# Nanobody swaps against a Rhodopirellula HEAT repeat protein

The target is a HEAT repeat domain-containing protein from Rhodopirellula.

Target sequence: MMSENELSLSELESLARQENVHGKTVDCLLALQSDDEEVRTWAAEVLSGSVEPTADEEEEMAGLLETVLYEGEDGESWSPLASDQLYWTATMLGRLPQIDASTAKVLQELADTSADALASAAKRARSVLGRLGK

Starting nanobody, numbered sequentially rather than by an antibody scheme: EVQLVESGGGLVQPGGSLRLSCAASGFTLSDYLMSWVRQAPGKGLEWIGRIYIMGNIDYNPSLKSLVTISRDNSKNTLYLQMNSLRAEDTATYYCAREEARNLSRFAIWGQGTTVTVSS

The two are predicted to dock like this:
């Protein structure tokens, strides 16, 4: 995954003023790991209200969730930023009308974690799976 | 019964190529993280790479230019393509199913297939 054109603060502020933004979900999810706290804050704001994930973004979102989950395991713990990223990725997957079986399995991996650092993200994953009939 | 069976090993000359197969039975291969691992004679285990459920692939950086991992879900089979083989690639090659978030990441292994690279 190439992140050479990360969303800037001004771009995120612009997106936050819009509704039903398509095609920006993954870029916003990646911005949750920015070194800039304001970028992270605005990325969460955009994710909460402005973007509408589409079915063609499902595979990349599920892949991001899976890699963030397992990379944190290799590092012994998950940072608050990784936890937030997992939380929002699960939330965005929950906004899709349906998800593939493979996506559901990856969400179930997160839902089954017992690590305190991921409690919020795991709860979100369980809620999404319940709502989607998984 | 869960099984992994590696095949495709053998004798190959330096510079040659070889494709190893790992046939899975008793489970759906694409439901799990799967890895290739090798062990050269008298050495420890060396991780080669992993394919994720969603199809992303991580490689050992020192081997990335030499190997390609792929999977054919219709045949429930994992592959390791190796190119430009060298004598130091002589090893027994294993596929393994990873257990997510548990201490025993490689709880299920194949018996291995042996690759010998010599002139």
């Amino acid at each position: 995954m190439m992140s050479e054109n990360e969303l800037s603060l001004s771009e995120l502020e612009s997106l936050a003023r819009q509704e039903n933004v398509h095609g920006k979900t993954v870029d916003c999810l990646l911005a949750l790991q920015s070194d800039d706290e304001e970028v992270r804050t605005w990325a969460a704001e955009v994710l909460s209200g402005s973007v509408e994930p589409t079915a063609d973004e499902e595979e990349e979102m599920a892949g991001l969730l899976e890699t963030v989950l397992y990379e944190g395991e290799d590092g012994e713990s998950w940072s608050p930023l990784a936890s937030d990223q997992l939380y929002w990725t699960a939330t965005m997957l929950g906004r899709l009308p349906q998800i593939d079986a493979s996506t559901a399995k990856v969400l179930q991996e997160l839902a089954d974690t017992s690590a305190d650092a991921l409690a919020s993200a795991a709860k979100r994953a369980r809620s999404v799976l319940g709502r989607l009939g998984k | 019964e869960v099984q992994l069976v590696e095949s495709g090993g053998g004798l190959v000359q330096p510079g040659g190529s070889l494709r190893l197969s790992c046939a899975a039975s008793g489970f759906t291969l694409s439901d799990y993280l799967m890895s290739w691992v090798r062990q050269a004679p008298g050495k420890g285990l060396e991780w080669i790479g992993r394919i994720y459920i969603m199809g992303n692939i991580d490689y050992n950086p020192s081997l990335k230019s030499l190997v390609t991992i792929s999977r054919d879900n219709s045949k429930n089979t994992l592959y390791l393509q190796m190119n430009s083989l060298r004598a130091e690639d002589t090893a027994t090659y294993y596929c393994a199913r990873e257990e997510a978030r548990n201490l025993s990441r490689f709880a299920i292994w194949g018996q291995g297939t042996t690759v010998t690279v010599s002139s």

All structures and outcomes here are computed predictions, untested by experiment.

## Design 1: p.Leu33Tyr, p.Met54Trp

Two binder side chains become aromatic. Leu33 in CDR1 rests against target Tyr70. Met54 in CDR2 lies among target Glu59, Ala62, Gly63, Ser102 and Val106, with its backbone hydrogen-bonded to Glu66.

The design ranks worse, and the starting sequence stays. The model cannot place the variant reliably. Tryptophan may be too bulky for this space between helices, although the tyrosine could also be responsible.

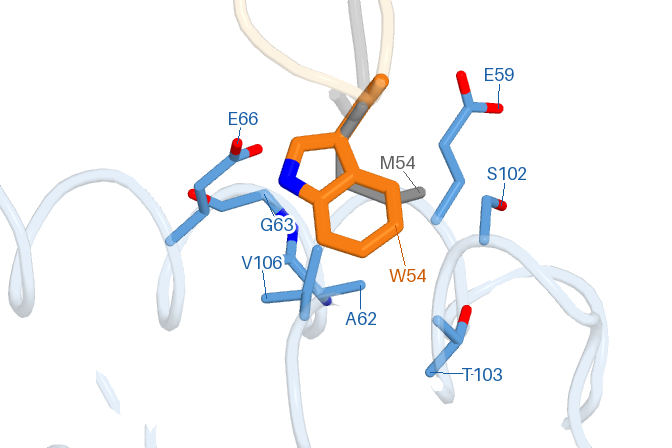
The p.Met54Trp swap is overlaid on the earlier pose near target Glu59, Ala62 and Val106, with the old side chain gray, the new one orange and target residues blue. Throughout, dashed lines are the polar contacts of just the one model drawn; a bond that most other predictions lack is treated as absent in the text.

## Design 2: p.Met54Thr, p.Ala100Val, p.Arg101Lys, p.Ser104Asp

Binder Met54, between the target helices, changes along with three CDR3 residues. Ala100 grazes target Tyr70 and Glu109, and binder Ser104 has no lasting partner. Binder Arg101 forms a salt bridge with target Glu109 and touches Glu73, Asp112 and Thr113.

Computed binding goes down, so the swaps are dropped. No dependable pose emerges. Threonine may be too short to replace methionine, but the four effects cannot be separated.

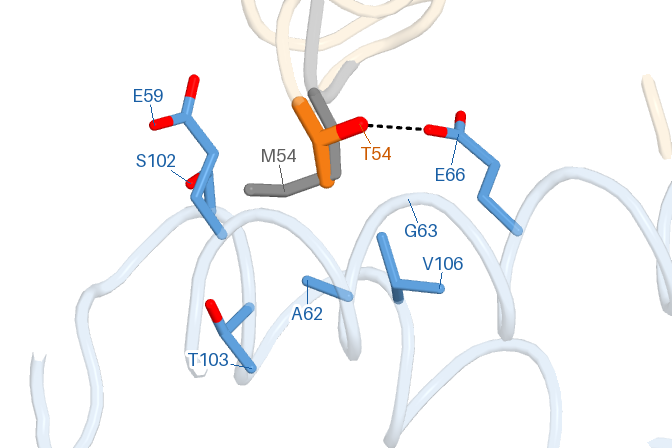
The p.Met54Thr swap is shown with target Glu59, Ala62, Glu66 and Val106.

## Design 3: p.Leu33Ala, p.Met54Lys

Binder Leu33, against target Tyr70, shrinks. Binder Met54, which reaches toward target Glu59, takes on a positive charge.

This pair ranks far better and becomes the best design so far. Lys54 keeps the backbone bond to target Glu66 and the packing against Ala62, Ser102 and Val106. It adds a salt bridge to target Glu59 and hydrogen bonds to Ser102 and Thr103. Lysine plausibly suits a site that is nonpolar along its walls and polar at its end.

Ala33 still touches target Tyr70, which binder Arg50 and Glu98 now also meet, perhaps because alanine leaves room. Either swap or both could supply the gain.

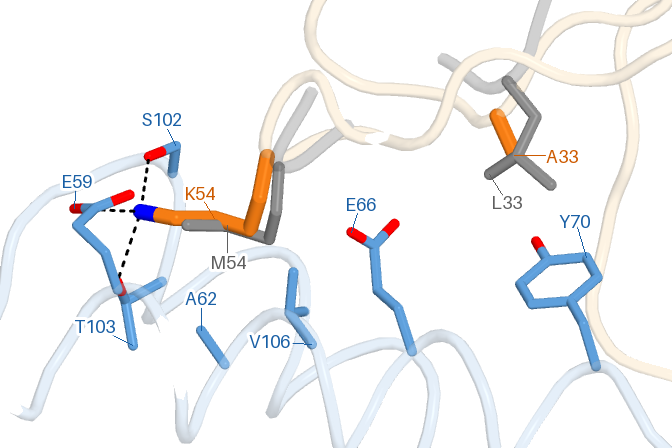
The p.Met54Lys and p.Leu33Ala swaps appear with target Glu59, Tyr70, Ser102 and Thr103.

## Design 4: p.Arg50Gly, p.Tyr52Trp, p.Ile53Leu

In the binder's CDR2, Arg50 touches target Tyr70 and pairs with Glu73, while Tyr52 lies against target Glu66, Thr67 and Tyr70. Binder Ile53 contacts target Glu66, Ser102, Lys105 and Val106.

The calculation strongly disfavors the combination, and it is set aside. Its pose is uncertain. Glycine removes a side chain from beside target Tyr70, and the other swaps may disturb a close fit.

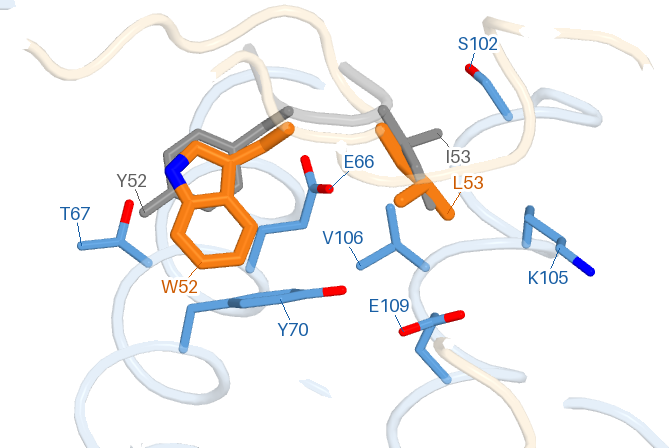
The p.Tyr52Trp and p.Ile53Leu swaps are overlaid on the earlier pose beside target Glu66, Tyr70 and Val106.

## Design 5: p.Asp58Ser, p.Ala100Phe, p.Arg101Lys

Binder Asp58 has no steady contact, and Ala100 only skims target Tyr70, Glu109 and Thr113. Binder Arg101 by now just brushes target Glu73.

Computed binding rises sharply, and all three swaps carry forward. Phe100 settles against target Leu69, Tyr70, Trp78, Glu109, Asp112 and Thr113, with a backbone hydrogen bond to Glu109. Lys101 touches target Asp112, while Ser58 stays free. The ring probably fills a hydrophobic patch that alanine hardly reaches, though this design does not isolate it. Removing a negative charge near an acidic target may also help.

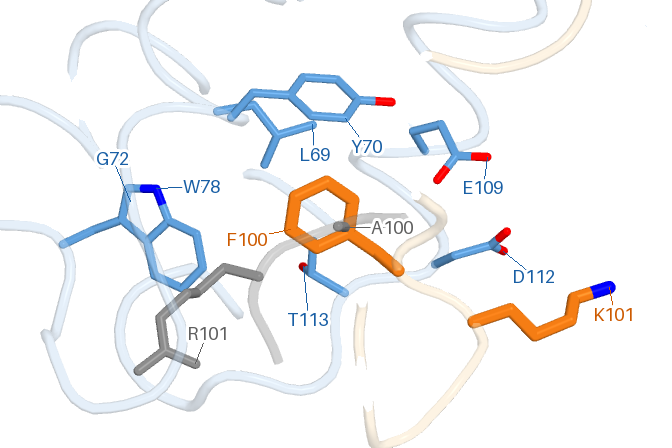
The p.Ala100Phe and p.Arg101Lys swaps are drawn with target Leu69, Tyr70, Trp78 and Asp112.

## Design 6: p.Ser58Lys, p.Asn102Gly

Neither Ser58 nor Asn102 of the binder holds a contact with the target.

The result ranks worse, leaving design 5 in place. Lys58 gains a salt bridge to target Glu71, but hydrogen bonds disappear between binder Phe100 and target Glu109, and between binder Arg105 and target Tyr70. Binder Lys54 also loses its packing against target Glu66. These losses may outweigh the new charge pair.

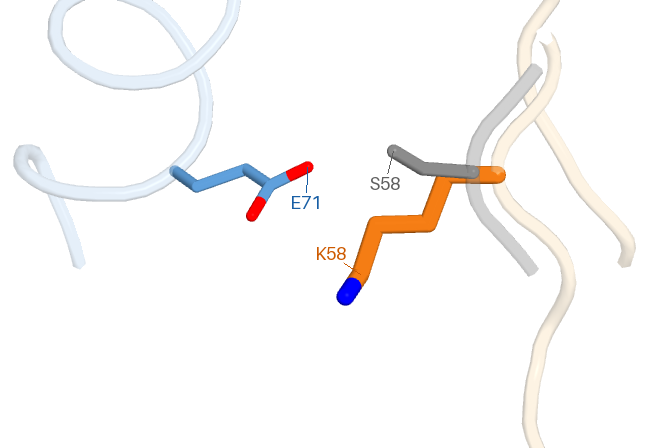
The p.Ser58Lys swap is shown beside target Glu71.

## Design 7: p.Lys54Thr, p.Phe100Val

Two binder residues become short and branched: Lys54, which pairs with target Glu59, and Phe100, which covers the patch around target Trp78.

Predicted binding falls steeply, and neither swap is kept. Thr54 hydrogen-bonds to target Glu66 but misses Glu59, Ser102 and Thr103. Val100 retains target Leu69, Tyr70 and Trp78 while losing Glu109, Asp112 and Thr113. Both side chains seem too short to span their sites.

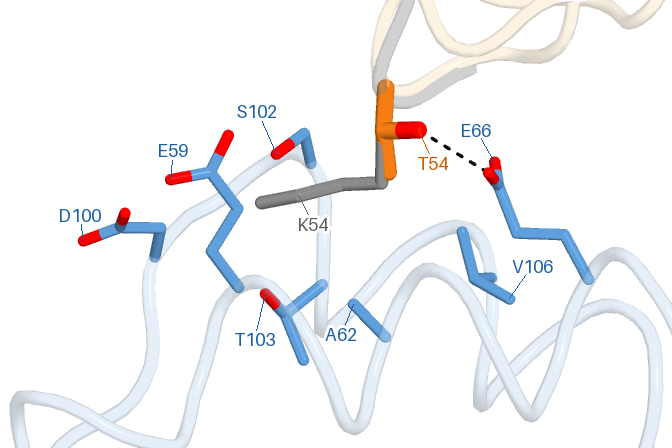
The p.Lys54Thr swap appears among target Glu59, Glu66, Ser102 and Thr103.

## Design 8: p.Asp31Thr, p.Arg50Lys, p.Glu98Asp, p.Ser104Lys

Binder Asp31 forms a salt bridge with target Lys105. Binder Arg50 and Glu98 lean on target Tyr70, and binder Ser104 has no regular partner.

This design ranks far worse and is discarded. With no reliable pose, the cause is unclear. Threonine cannot keep the salt bridge, and the swaps at 50 and 98 preserve charge but may lack the necessary shape or reach.

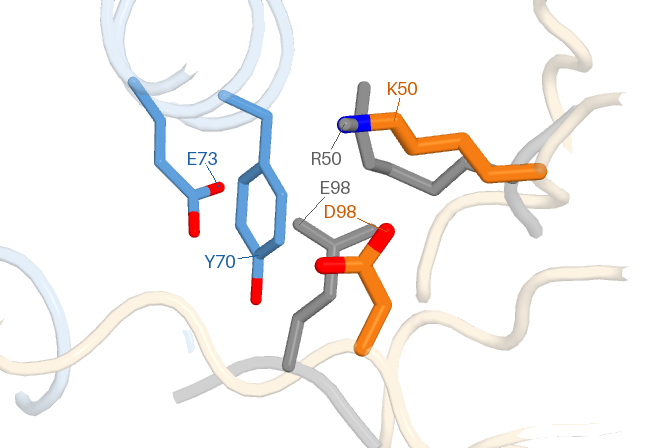
The p.Arg50Lys and p.Glu98Asp swaps are shown with target Tyr70 and Glu73.

## Design 9: p.Asp31Trp, p.Tyr52Arg, p.Ile53Arg

Binder Asp31 pairs with target Lys105, and binder Tyr52 lies over target Glu66 and Tyr70. Binder Ile53 nestles against target Ser102, Lys105 and Val106.

The swaps are heavily disfavored by the calculation, so design 5 stands. No convincing placement is found. Positive charge alone appears insufficient on this acidic surface, perhaps because it replaces useful packing and comes close to target Lys105.

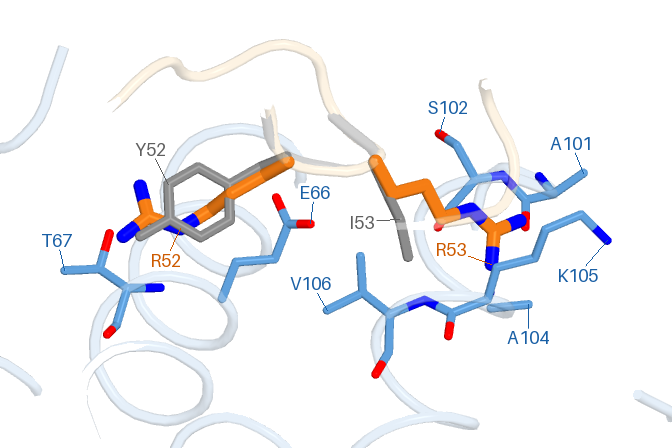
The p.Ile53Arg and p.Tyr52Arg swaps are overlaid on the earlier pose near target Glu66, Ser102 and Lys105.

## Design 10: p.Lys54Thr, p.Ser58Lys, p.Glu99Ser, p.Phe100Val

Binder Lys54 reaches target Glu59, and Phe100 meets target Leu69, Tyr70 and Trp78. Binder Ser58 is unengaged, while Glu99 grazes target Glu109.

Computed binding drops a long way, and the set is rejected. The pose is unresolved, but the shortened side chains shared with design 7 are likely contributors.

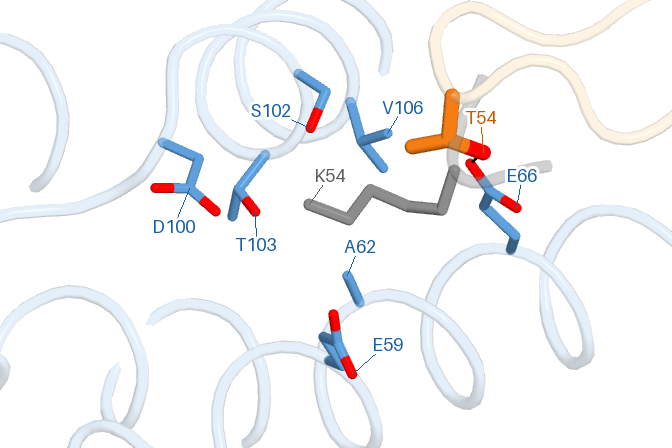
The p.Lys54Thr swap is drawn with target Glu59, Ala62, Glu66 and Val106.

## Design 11: p.Ser58Lys, p.Glu99Ser, p.Asn102Gly, p.Leu103Gly

Binder Ser58 and Asn102 lack steady partners. Binder Glu99 and Leu103 make only glancing contact with target Glu109 and Asp74, respectively.

The calculation favors this set, making it the best design so far. Lys58 forms a salt bridge with target Glu71, this time without the losses of design 6. Ser99 still only grazes target Glu109, and neither glycine holds a contact.

The only differences from design 6 are p.Glu99Ser and p.Leu103Gly, so one or both turn a loss into a gain. Their own contacts do not explain it. Less charge repulsion or a more accommodating CDR3 loop might.

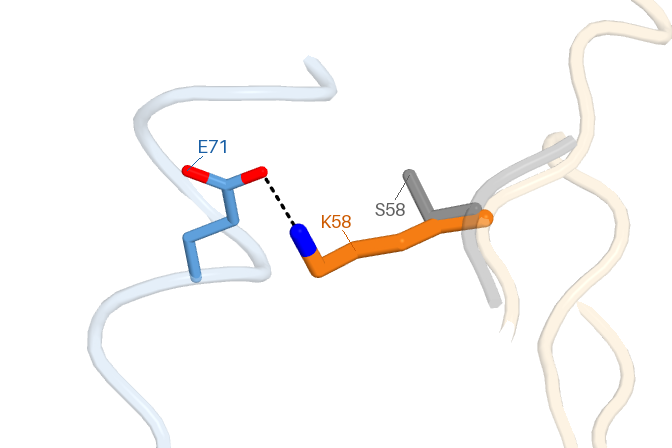
The p.Ser58Lys swap appears with target Glu71.

## Design 12: p.Lys58Tyr, p.Glu98Met, p.Lys101Arg, p.Arg105Gly

Binder Lys58, Glu98 and Lys101 touch target Glu71, Tyr70 and Asp112, respectively. Binder Arg105 pairs with target Glu73 and hydrogen-bonds to the backbone of Tyr70.

The variant ranks far below design 11, which is retained. Tyr58 and Gly105 hardly reach the former partners. Met98 still meets target Tyr70, and new salt bridges join binder Arg101 to target Glu109 and binder Arg50 to target Asp74. These apparently fail to replace the bridges to target Glu71 and Glu73.

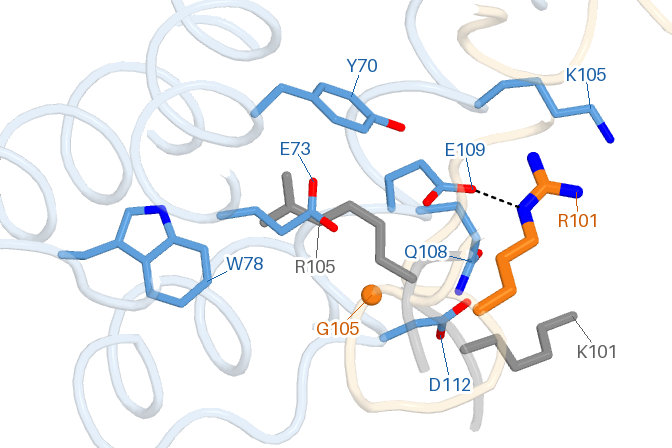
The p.Arg105Gly and p.Lys101Arg swaps are shown with target Tyr70, Glu73, Glu109 and Asp112.

## Design 13: p.Phe100Val, p.Lys101Arg

Binder Phe100 sits against target Leu69, Tyr70, Trp78, Glu109 and Thr113. Its neighbor Lys101 touches target Asp112.

A large fall in computed binding rules out the pair. Val100 keeps most of those partners, though its backbone bond shifts from target Glu109 to Thr113. Arg101 gains salt bridges to target Glu109 and Asp112. The contacts alone do not explain the fall, but valine probably fills the patch less fully than a ring does.

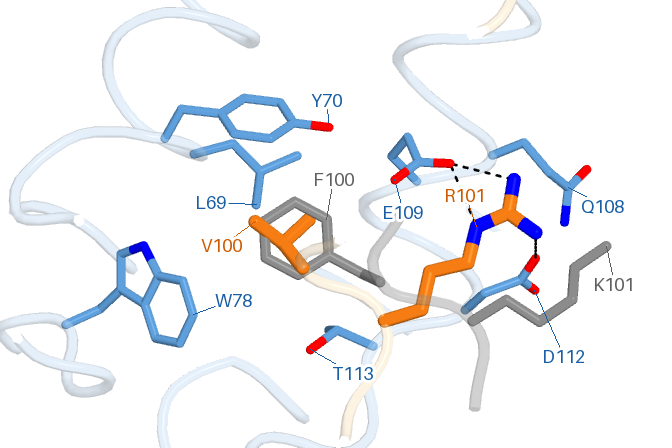
The p.Phe100Val and p.Lys101Arg swaps appear with target Leu69, Trp78, Glu109 and Asp112.

## Design 14: p.Lys54Thr, p.Phe100Val, p.Ser104Asn

Binder Lys54 links target Glu59, Ser102 and Thr103, while Phe100 occupies the patch by target Trp78. Binder Ser104 has no persistent contact.

The design ranks far worse and is not kept. Thr54 holds only target Glu66, and Val100 loses target Trp78 and Glu109. Asn104 finds no partner. As in design 7, lost reach is the likely cost.

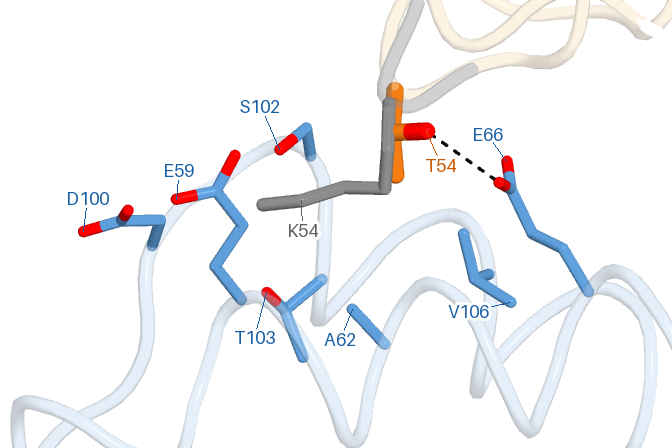
The p.Lys54Thr swap is shown near target Glu59, Glu66, Ser102 and Thr103.

## Design 15: p.Arg50Leu, p.Tyr52Phe, p.Arg105Tyr

Binder Arg50 and Tyr52 both touch target Tyr70, with Tyr52 also meeting target Glu66. Binder Arg105 bonds to target Glu73 and the Tyr70 backbone.

The calculation disfavors these swaps by a wide margin, and they are dropped. Leu50 and Phe52 maintain contact with target Tyr70, but Tyr105 has no steady partner. Packing also lapses at target Glu66, Glu71 and Glu109 for binder Lys54, Lys58 and Phe100, respectively. Losing Arg105 is a plausible cause, consistent with design 12, though it never changes alone.

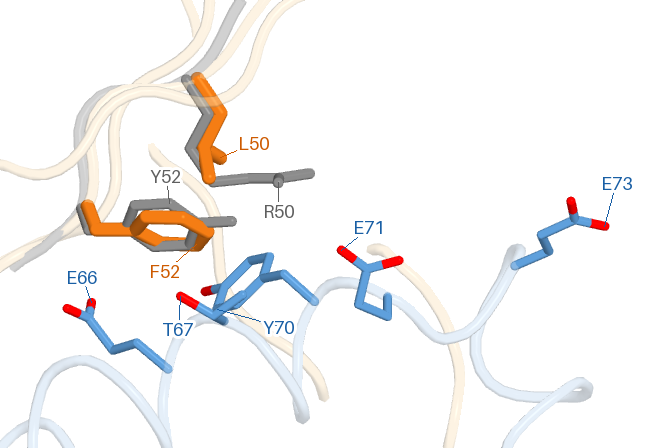
The p.Tyr52Phe and p.Arg50Leu swaps are drawn with target Glu66, Thr67 and Tyr70.

## The final design and what the predictions favor

Design 11 is the best overall, ranking far above the start with a confidently predicted interface. It carries p.Leu33Ala, p.Met54Lys, p.Asp58Lys, p.Glu99Ser, p.Ala100Phe, p.Arg101Lys, p.Asn102Gly and p.Leu103Gly.

Final sequence: EVQLVESGGGLVQPGGSLRLSCAASGFTLSDYAMSWVRQAPGKGLEWIGRIYIKGNIKYNPSLKSLVTISRDNSKNTLYLQMNSLRAEDTATYYCARESFKGGSRFAIWGQGTTVTVSS

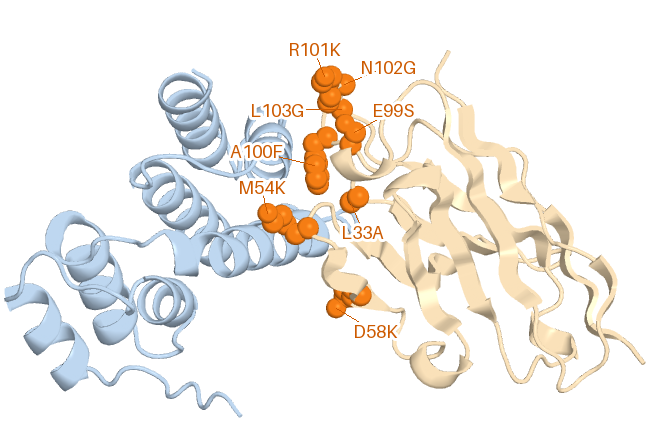
The final complex shows the target in pale blue and the binder in pale orange, with side chains that differ from the start as orange spheres.

The predictions favor two main anchors on the binder. One is a long, positive side chain at 54 that reaches target Glu59, Ser102 and Thr103. The other is an aromatic ring at 100 against target Leu69, Tyr70 and Trp78. Between them, binder Ala33, Arg50, Tyr52 and Glu98 surround target Tyr70, and the backbone at 53 and 54 bonds to target Glu66.

Around this core, the favored design matches charges: binder Asp31 with target Lys105, binder Arg105 with target Glu73, and binder Lys58 with target Glu71. The last is favored only alongside small residues at 99, 102 and 103.

The calculation disfavors designs that shorten the anchors, remove binder Arg105, or replace Tyr52 and Ile53 together, and extra salt bridges do not reliably compensate. Because every design combines swaps, these preferences for individual positions remain inferences.